# Designing a nanobody against an octopus F5/8 type C domain-containing protein

Target, an F5/8 type C domain-containing protein from octopus: MLDLALSENGTKIGLATSSDEEYPPENIIDGKTETFWTMTGLFPQEFVLSFPSLMEINEIAILCCNVADLRIESSMKSSLDNDDWNFLAESTLPMLESELTEEKFLVNAKVQYLRFLILSGHDSFASVHKVTINGTSVR

Starting nanobody, numbered sequentially along the chain: EVQLVESGGGLVQAGESLRLSCAASGSTLIILMMGWYRQPPGKQREGVAAITNGDTELYAESVKGRFAISKANAKNTVYLQMNSLRPEDTAVYYCKVLQGTRLYWGQGTQVTVSS

Predicted complex (target, then binder):
Amino acid sequence: MLDLALSENGTKIGLATSSDEEYPPENIIDGKTETFWTMTGLFPQEFVLSFPSLMEINEIAILCCNVADLRIESSMKSSLDNDDWNFLAESTLPMLESELTEEKFLVNAKVQYLRFLILSGHDSFASVHKVTINGTSVR
Amino acid sequence: EVQLVESGGGLVQAGESLRLSCAASGSTLIILMMGWYRQPPGKQREGVAAITNGDTELYAESVKGRFAISKANAKNTVYLQMNSLRPEDTAVYYCKVLQGTRLYWGQGTQVTVSS
Repeated sequence: MLDLALSENGTKIGLATSSDEEYPPENIIDGKTETFWTMTGLFPQEFVLSFPSLMEINEIAILCCNVADLRIESSMKSSLDNDDWNFLAESTLPMLESELTEEKFLVNAKVQYLRFLILSGHDSFASVHKVTINGTSVR
Repeated sequence: EVQLVESGGGLVQAGESLRLSCAASGSTLIILMMGWYRQPPGKQREGVAAITNGDTELYAESVKGRFAISKANAKNTVYLQMNSLRPEDTAVYYCKVLQGTRLYWGQGTQVTVSS
């Protein structure tokens, strides 16, 4: 089963509101938990996954630290230069004392782009370590 | 099974400095991030500063320019240099470590800044 979020499967970061050379948003899609994208204190933050083709997805998982209010939106459009985002999921994630937080969202959507809006954090900074997406290419 | 020991807390006057240290011990220590959180009296715990395995430094806005984080990899130790201390910096300061997907916390060290 392919993880549609992996860069090795053609997925790219289409947009991110911040980028640190040492901890860039591409770390979200390298399949590794020890790499991460980090953000500090200035919410909201967002990143966008750009799939290589239209995908039909059924599950999104995010592994993160200190992310609180999270909203996920989707688009079937061929370009990011539009305001046509559809609501897909949202949650207020817990802060766990002894491990990173993983949250899963059961969804049913055709997507070209996924937008992750990090509206707030539990404290001064947050990180996203990995996103995992289950689904299939629409072919 | 990472154990963390903080030290360097105490009572100081406003405007003075303190240096906190946190030593990590355990059988296998690939530590991805080490950092400092604080809990002021009657408030929730908040992040102060963190340093990654790749030496990227993170700071809360309230301490930028006054606090500096550093580490000594050979000792598995992280330090927090706290300069120009203010009464609102009074808190219990906790060390936090990320190893793999696990988070470990120290017992805390009290910092009290009098006016």

All structures and effects on binding here are model predictions, untested by any assay.

## CDR3 and the target loop around Ser98

The first design pairs two mutations in the binder's CDR3, K96M and R102D, and is computed to be unfavorable relative to the starting sequence. Originally, Lys96 only grazes target Cys65 and Asn66, while Arg102 hydrogen bonds to the backbone of target Ser98. The mutant cannot be placed reliably on the target, so its contacts are unknown, and neither mutation can be blamed alone. The starting sequence remains the current lead.

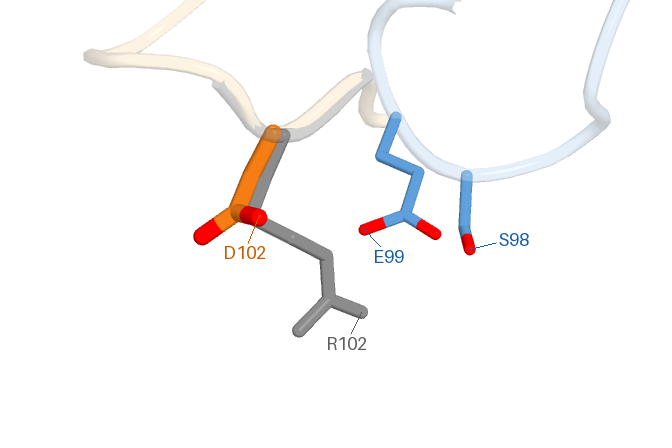
R102D beside target Ser98 and Glu99, with the old side chain in gray, the new one in orange and target residues in blue. Each close-up shows one of several predicted models, with close polar atoms joined by dashes; the text follows the consensus of the predictions, so the two can differ.

T101N, also in CDR3, is expected to give a weaker binder. Thr101 rests against target Leu100, and their backbones share a hydrogen bond. Asparagine could in principle keep that bond, but it lacks threonine's branching and methyl group, which may suit a leucine neighbor. The mutant's modelled position is too uncertain to check this idea.

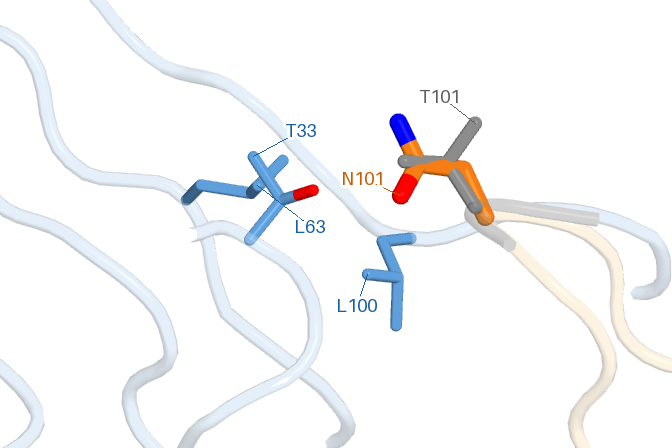
T101N with target Thr33, Leu63 and Leu100.

## Contacts across the three binder loops

In CDR1, L32M is computed to be about neutral. Leu32 lies against target Glu34, whereas methionine reaches target Tyr23 and Phe36. Nearby, binder Thr56 shifts from target Tyr23 to Asp20, binder Leu98 meets Phe36, and binder Thr52 loses its hydrogen bond to Tyr23. The gains and losses appear to cancel, and Leu32 stays.

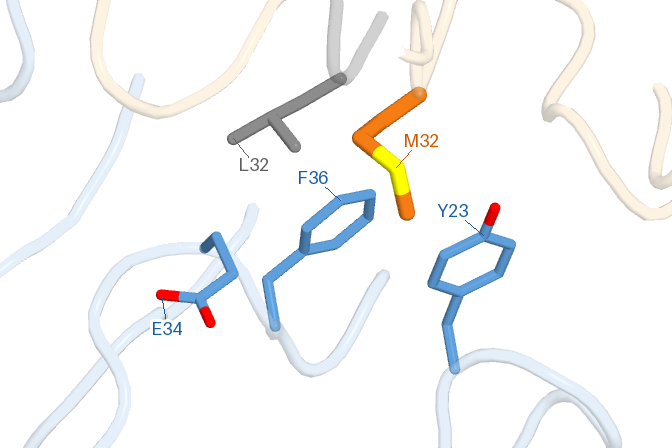
L32M among target Tyr23, Glu34 and Phe36.

The CDR2 mutation G54K is computed to be favorable. Gly54 offers only a backbone hydrogen bond to target Tyr23. Lysine keeps it and lays its side chain against target Glu22 and Tyr23, while binder Asn53 gains a hydrogen bond to Tyr23. The added packing probably helps, as may a positive charge near the glutamate, although no salt bridge is modelled. This design becomes the current lead.

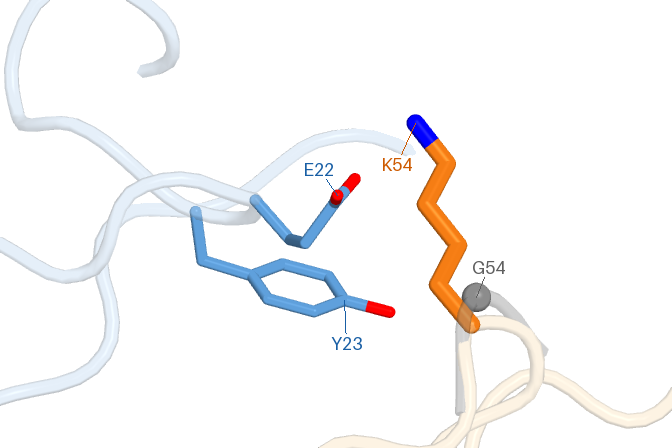
G54K next to target Glu22 and Tyr23.

With L103R in CDR3, the design is expected to be a much weaker binder. Leu103 lies along target Glu97, Ser98 and Glu99 and pairs its backbone with that of Ser98. The arginine variant yields no dependable complex. Despite the neighboring glutamates, this position seems to call for nonpolar packing more than for an opposite charge.

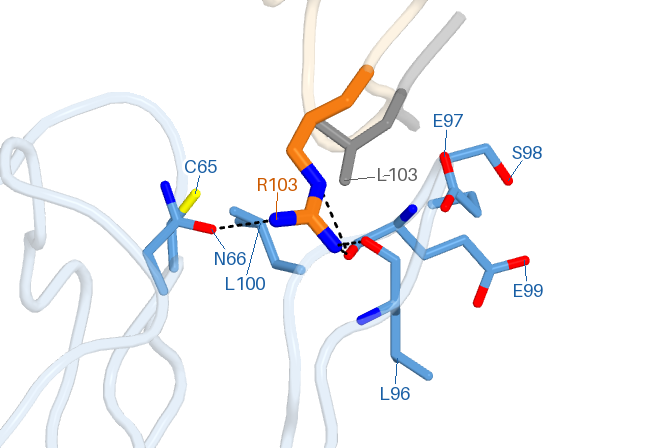
L103R with target Cys65, Asn66 and the stretch from Leu96 to Leu100.

Combining K54L in CDR2 with K96L in CDR3 is computed to be strongly unfavorable. The pair replaces the lysine that contacts target Glu22 and Tyr23 and the one that skims target Cys65 and Asn66, and the resulting binding mode is uncertain. Both designs that replace Lys96 fare worse, so it may matter more than its light contact suggests, but each carries a second mutation that could be responsible.

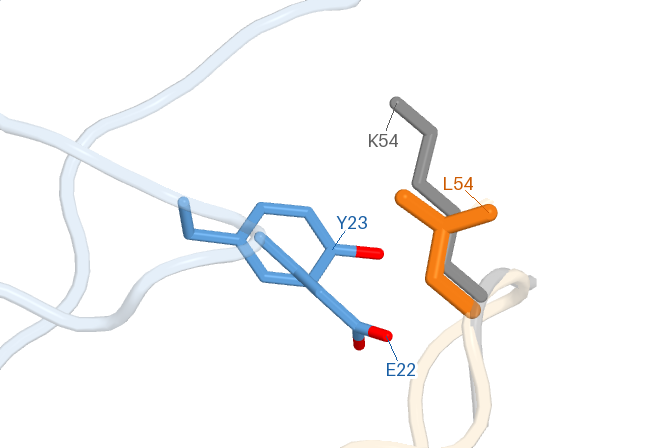
K54L beside target Glu22 and Tyr23.

## CDR1, CDR2 and the target's aromatic residues

A much weaker binder is expected from L58V in CDR2. Leu58 sits against the ring of target Phe125. Valine is also hydrophobic, but it is shorter and branches closer to the backbone, so it may fit the ring poorly. No trustworthy placement of the mutant is available to confirm this.

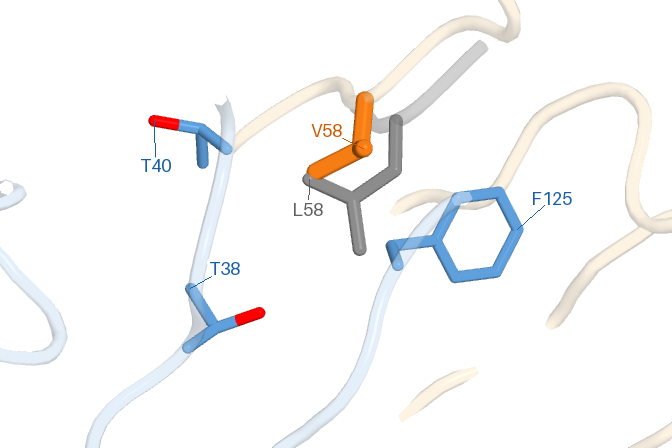
L58V near target Thr38, Thr40 and Phe125.

T52M, in the same loop, is computed to be strongly favorable. Thr52 touches target Tyr23 and hydrogen bonds to it. Methionine gives up that bond and contacts both Tyr23 and target Phe36. Around it, binder Asn53 switches to a backbone hydrogen bond with Tyr23, binder Thr56 meets target Asp20, and binder Met33 leaves Phe36. A flexible nonpolar chain spanning the two rings appears to be worth more than the lost polar contact. The current lead now carries G54K and T52M.

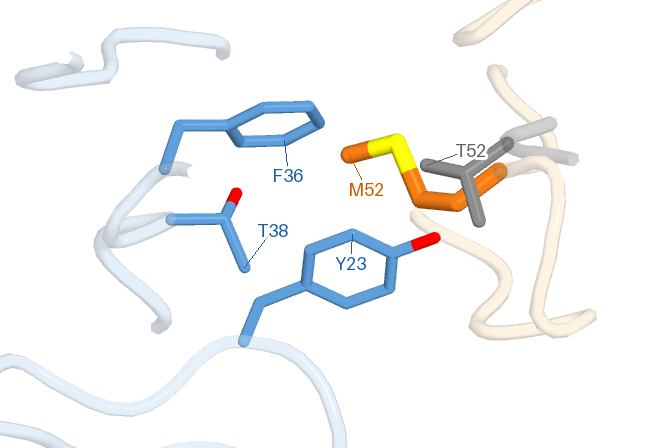
T52M with target Tyr23, Phe36 and Thr38.

Back in CDR1, L32G is expected to make a far weaker binder. Glycine removes the side chain that leans on target Glu34, and the model cannot settle on an arrangement for the complex. Lost packing and a more flexible loop are both plausible causes.

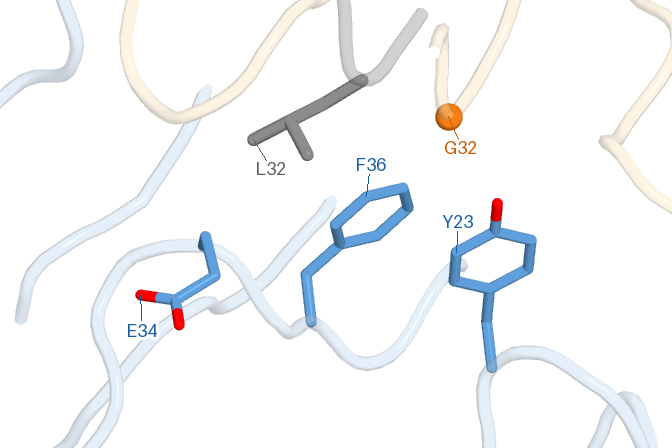
L32G near target Tyr23, Glu34 and Phe36.

At the same position, L32F is computed to be highly unfavorable. What replaces leucine's contact with target Glu34 is unclear, because this complex is also poorly defined. Since methionine is tolerated in the starting sequence, while glycine and phenylalanine are costly here, position 32 seems to need a hydrophobic chain of moderate size without a rigid ring.

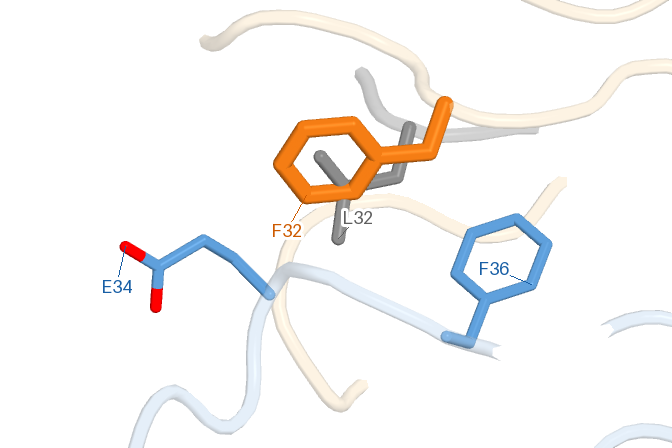
L32F beside target Glu34 and Phe36.

The design with L58S in CDR2 is expected to be a much weaker binder. Like leucine, serine touches target Phe125, and it adds hydrogen bonds to the side chain and backbone of target Ser124. Binder Met33 gains contact with target Phe36 and Phe125, binder Met52 also reaches Phe125, and binder Thr56 loses target Asp20. These contacts do not readily explain the loss. Perhaps the new hydrogen bonds, which compete with water, cannot replace leucine's nonpolar surface.

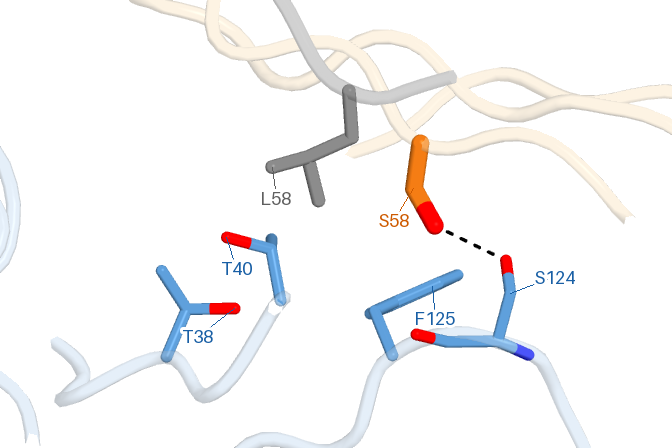
L58S among target Thr38, Thr40, Ser124 and Phe125.

Elsewhere in CDR2, K54M is computed to be unfavorable. Methionine preserves lysine's contacts with target Glu22 and Tyr23, including the backbone hydrogen bond, and binder Asn53 gains a hydrogen bond to Tyr23. With the packing so similar, the likeliest explanation is the loss of positive charge near Glu22. That reading also fits lysine's advantage over glycine and the outcome of the design containing K54L.

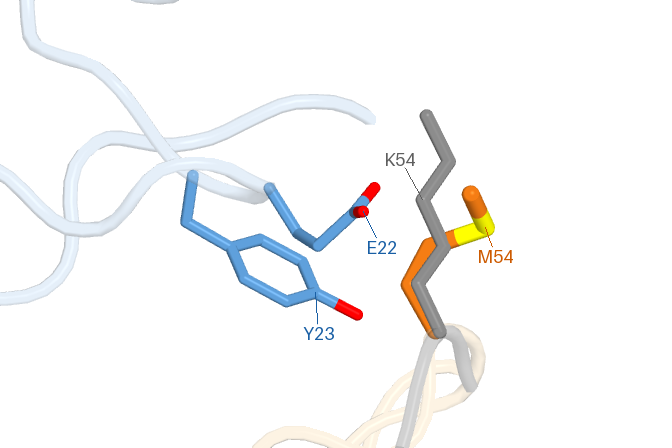
K54M alongside target Glu22 and Tyr23.

For L58Y, the computed effect is strongly unfavorable. Tyrosine keeps the contact with target Phe125, touches and hydrogen bonds to target Thr38, and bonds to the backbone of target Met39. Binder Met33, Met52 and Thr56 change partners just as they do with serine, so added contacts again fail to track the outcome. Taken together, valine, serine and tyrosine suggest that the site suits leucine's particular size and shape.

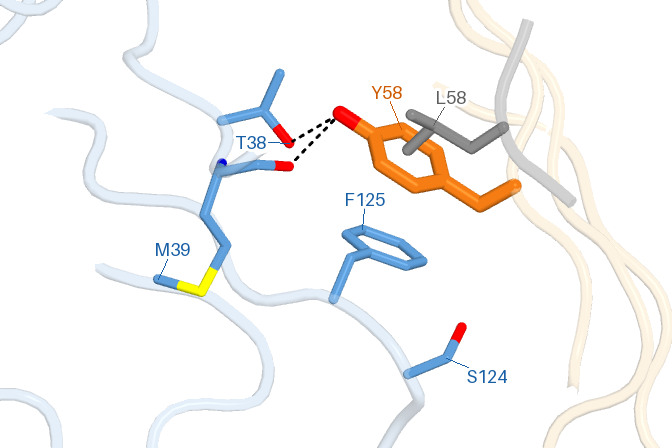
L58Y with target Thr38, Met39, Ser124 and Phe125.

## The CDR2 and CDR3 sides of the interface

A50P in CDR2 together with R102Q in CDR3 is expected to give a much weaker binder. Proline retains alanine's contact with target Phe125, but glutamine loses arginine's hydrogen bond to target Ser98 and only brushes Ser98 and Glu99. CDR2 also rearranges: Met52 leaves target Phe36, Lys54 leaves target Glu22, and a backbone hydrogen bond to target Tyr23 passes from Asn53 to Met52. Binder Met33 picks up target Phe36 and Cys65. Proline may distort the loop, but its effect cannot be separated from that of R102Q.

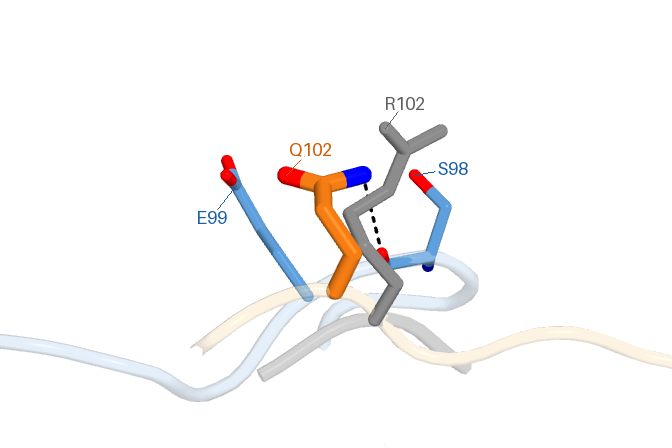
R102Q next to target Ser98 and Glu99.

N53K in CDR2 together with L103F in CDR3 is expected to give a stronger binder. Lys53 makes the same backbone hydrogen bond to target Tyr23 as asparagine. In the current lead, Leu103 contacts target Ser98 and Glu99. Phenylalanine keeps these contacts and the backbone pairing with Ser98, and extends to target Cys65, Glu97 and Leu100, while binder Arg102 loses its bond to Ser98. Broader packing by the ring may help, as may the added charge on an acidic surface, but neither mutation is tested alone. Both are kept.

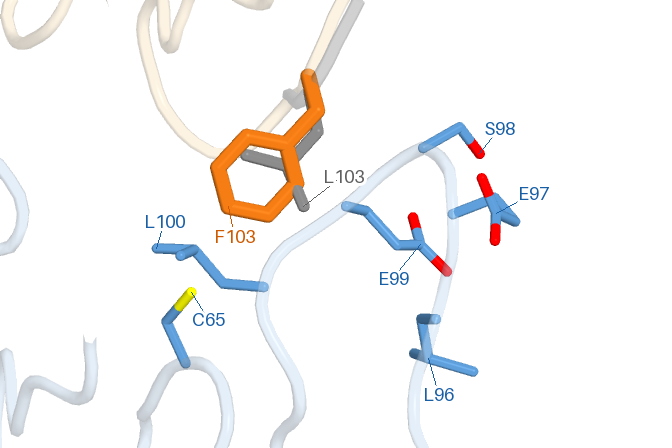
L103F with target Cys65 and the stretch from Leu96 to Leu100.

## The interface as a whole

The best design overall carries T52M, N53K, G54K and L103F. Its interface is modelled with confidence, and it is expected to be a much stronger binder than the starting nanobody.

Final sequence: EVQLVESGGGLVQAGESLRLSCAASGSTLIILMMGWYRQPPGKQREGVAAIMKKDTELYAESVKGRFAISKANAKNTVYLQMNSLRPEDTAVYYCKVLQGTRFYWGQGTQVTVSS

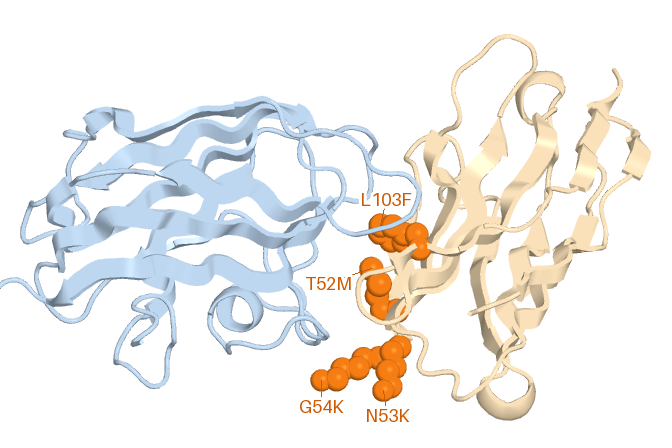
The final complex, with the target in pale blue, the binder in pale orange and side chains that differ from the start as orange spheres.

The predictions favor a binder that covers the target's aromatic residues with well-fitted nonpolar side chains. In CDR2, this means methionine at 52 across target Tyr23 and Phe36, and leucine at 58 joining Ala50 against target Phe125. Lysine is preferred at 54, near target Glu22, while positions 53 and 54 hold Tyr23 through backbone hydrogen bonds. In CDR1, position 32 suits leucine or methionine.

Along the target loop from Glu97 to Leu100, the predictions favor backbone pairing through binder positions 101 and 103, with threonine at the first and a large hydrophobic residue at the second. The binder's framework supports this edge through a salt bridge from Arg45 and a hydrogen bond from Trp105, both to target Glu97.

They disfavor glycine or phenylalanine at binder position 32, methionine in place of Lys54, valine, serine or tyrosine at 58, asparagine at 101 and arginine at 103. Replacing Ala50, Lys96 or Arg102 also warrants caution, though that evidence comes only from paired mutations. On this target, a side chain's fit appears to be a better guide to predicted binding than the hydrogen bonds it adds.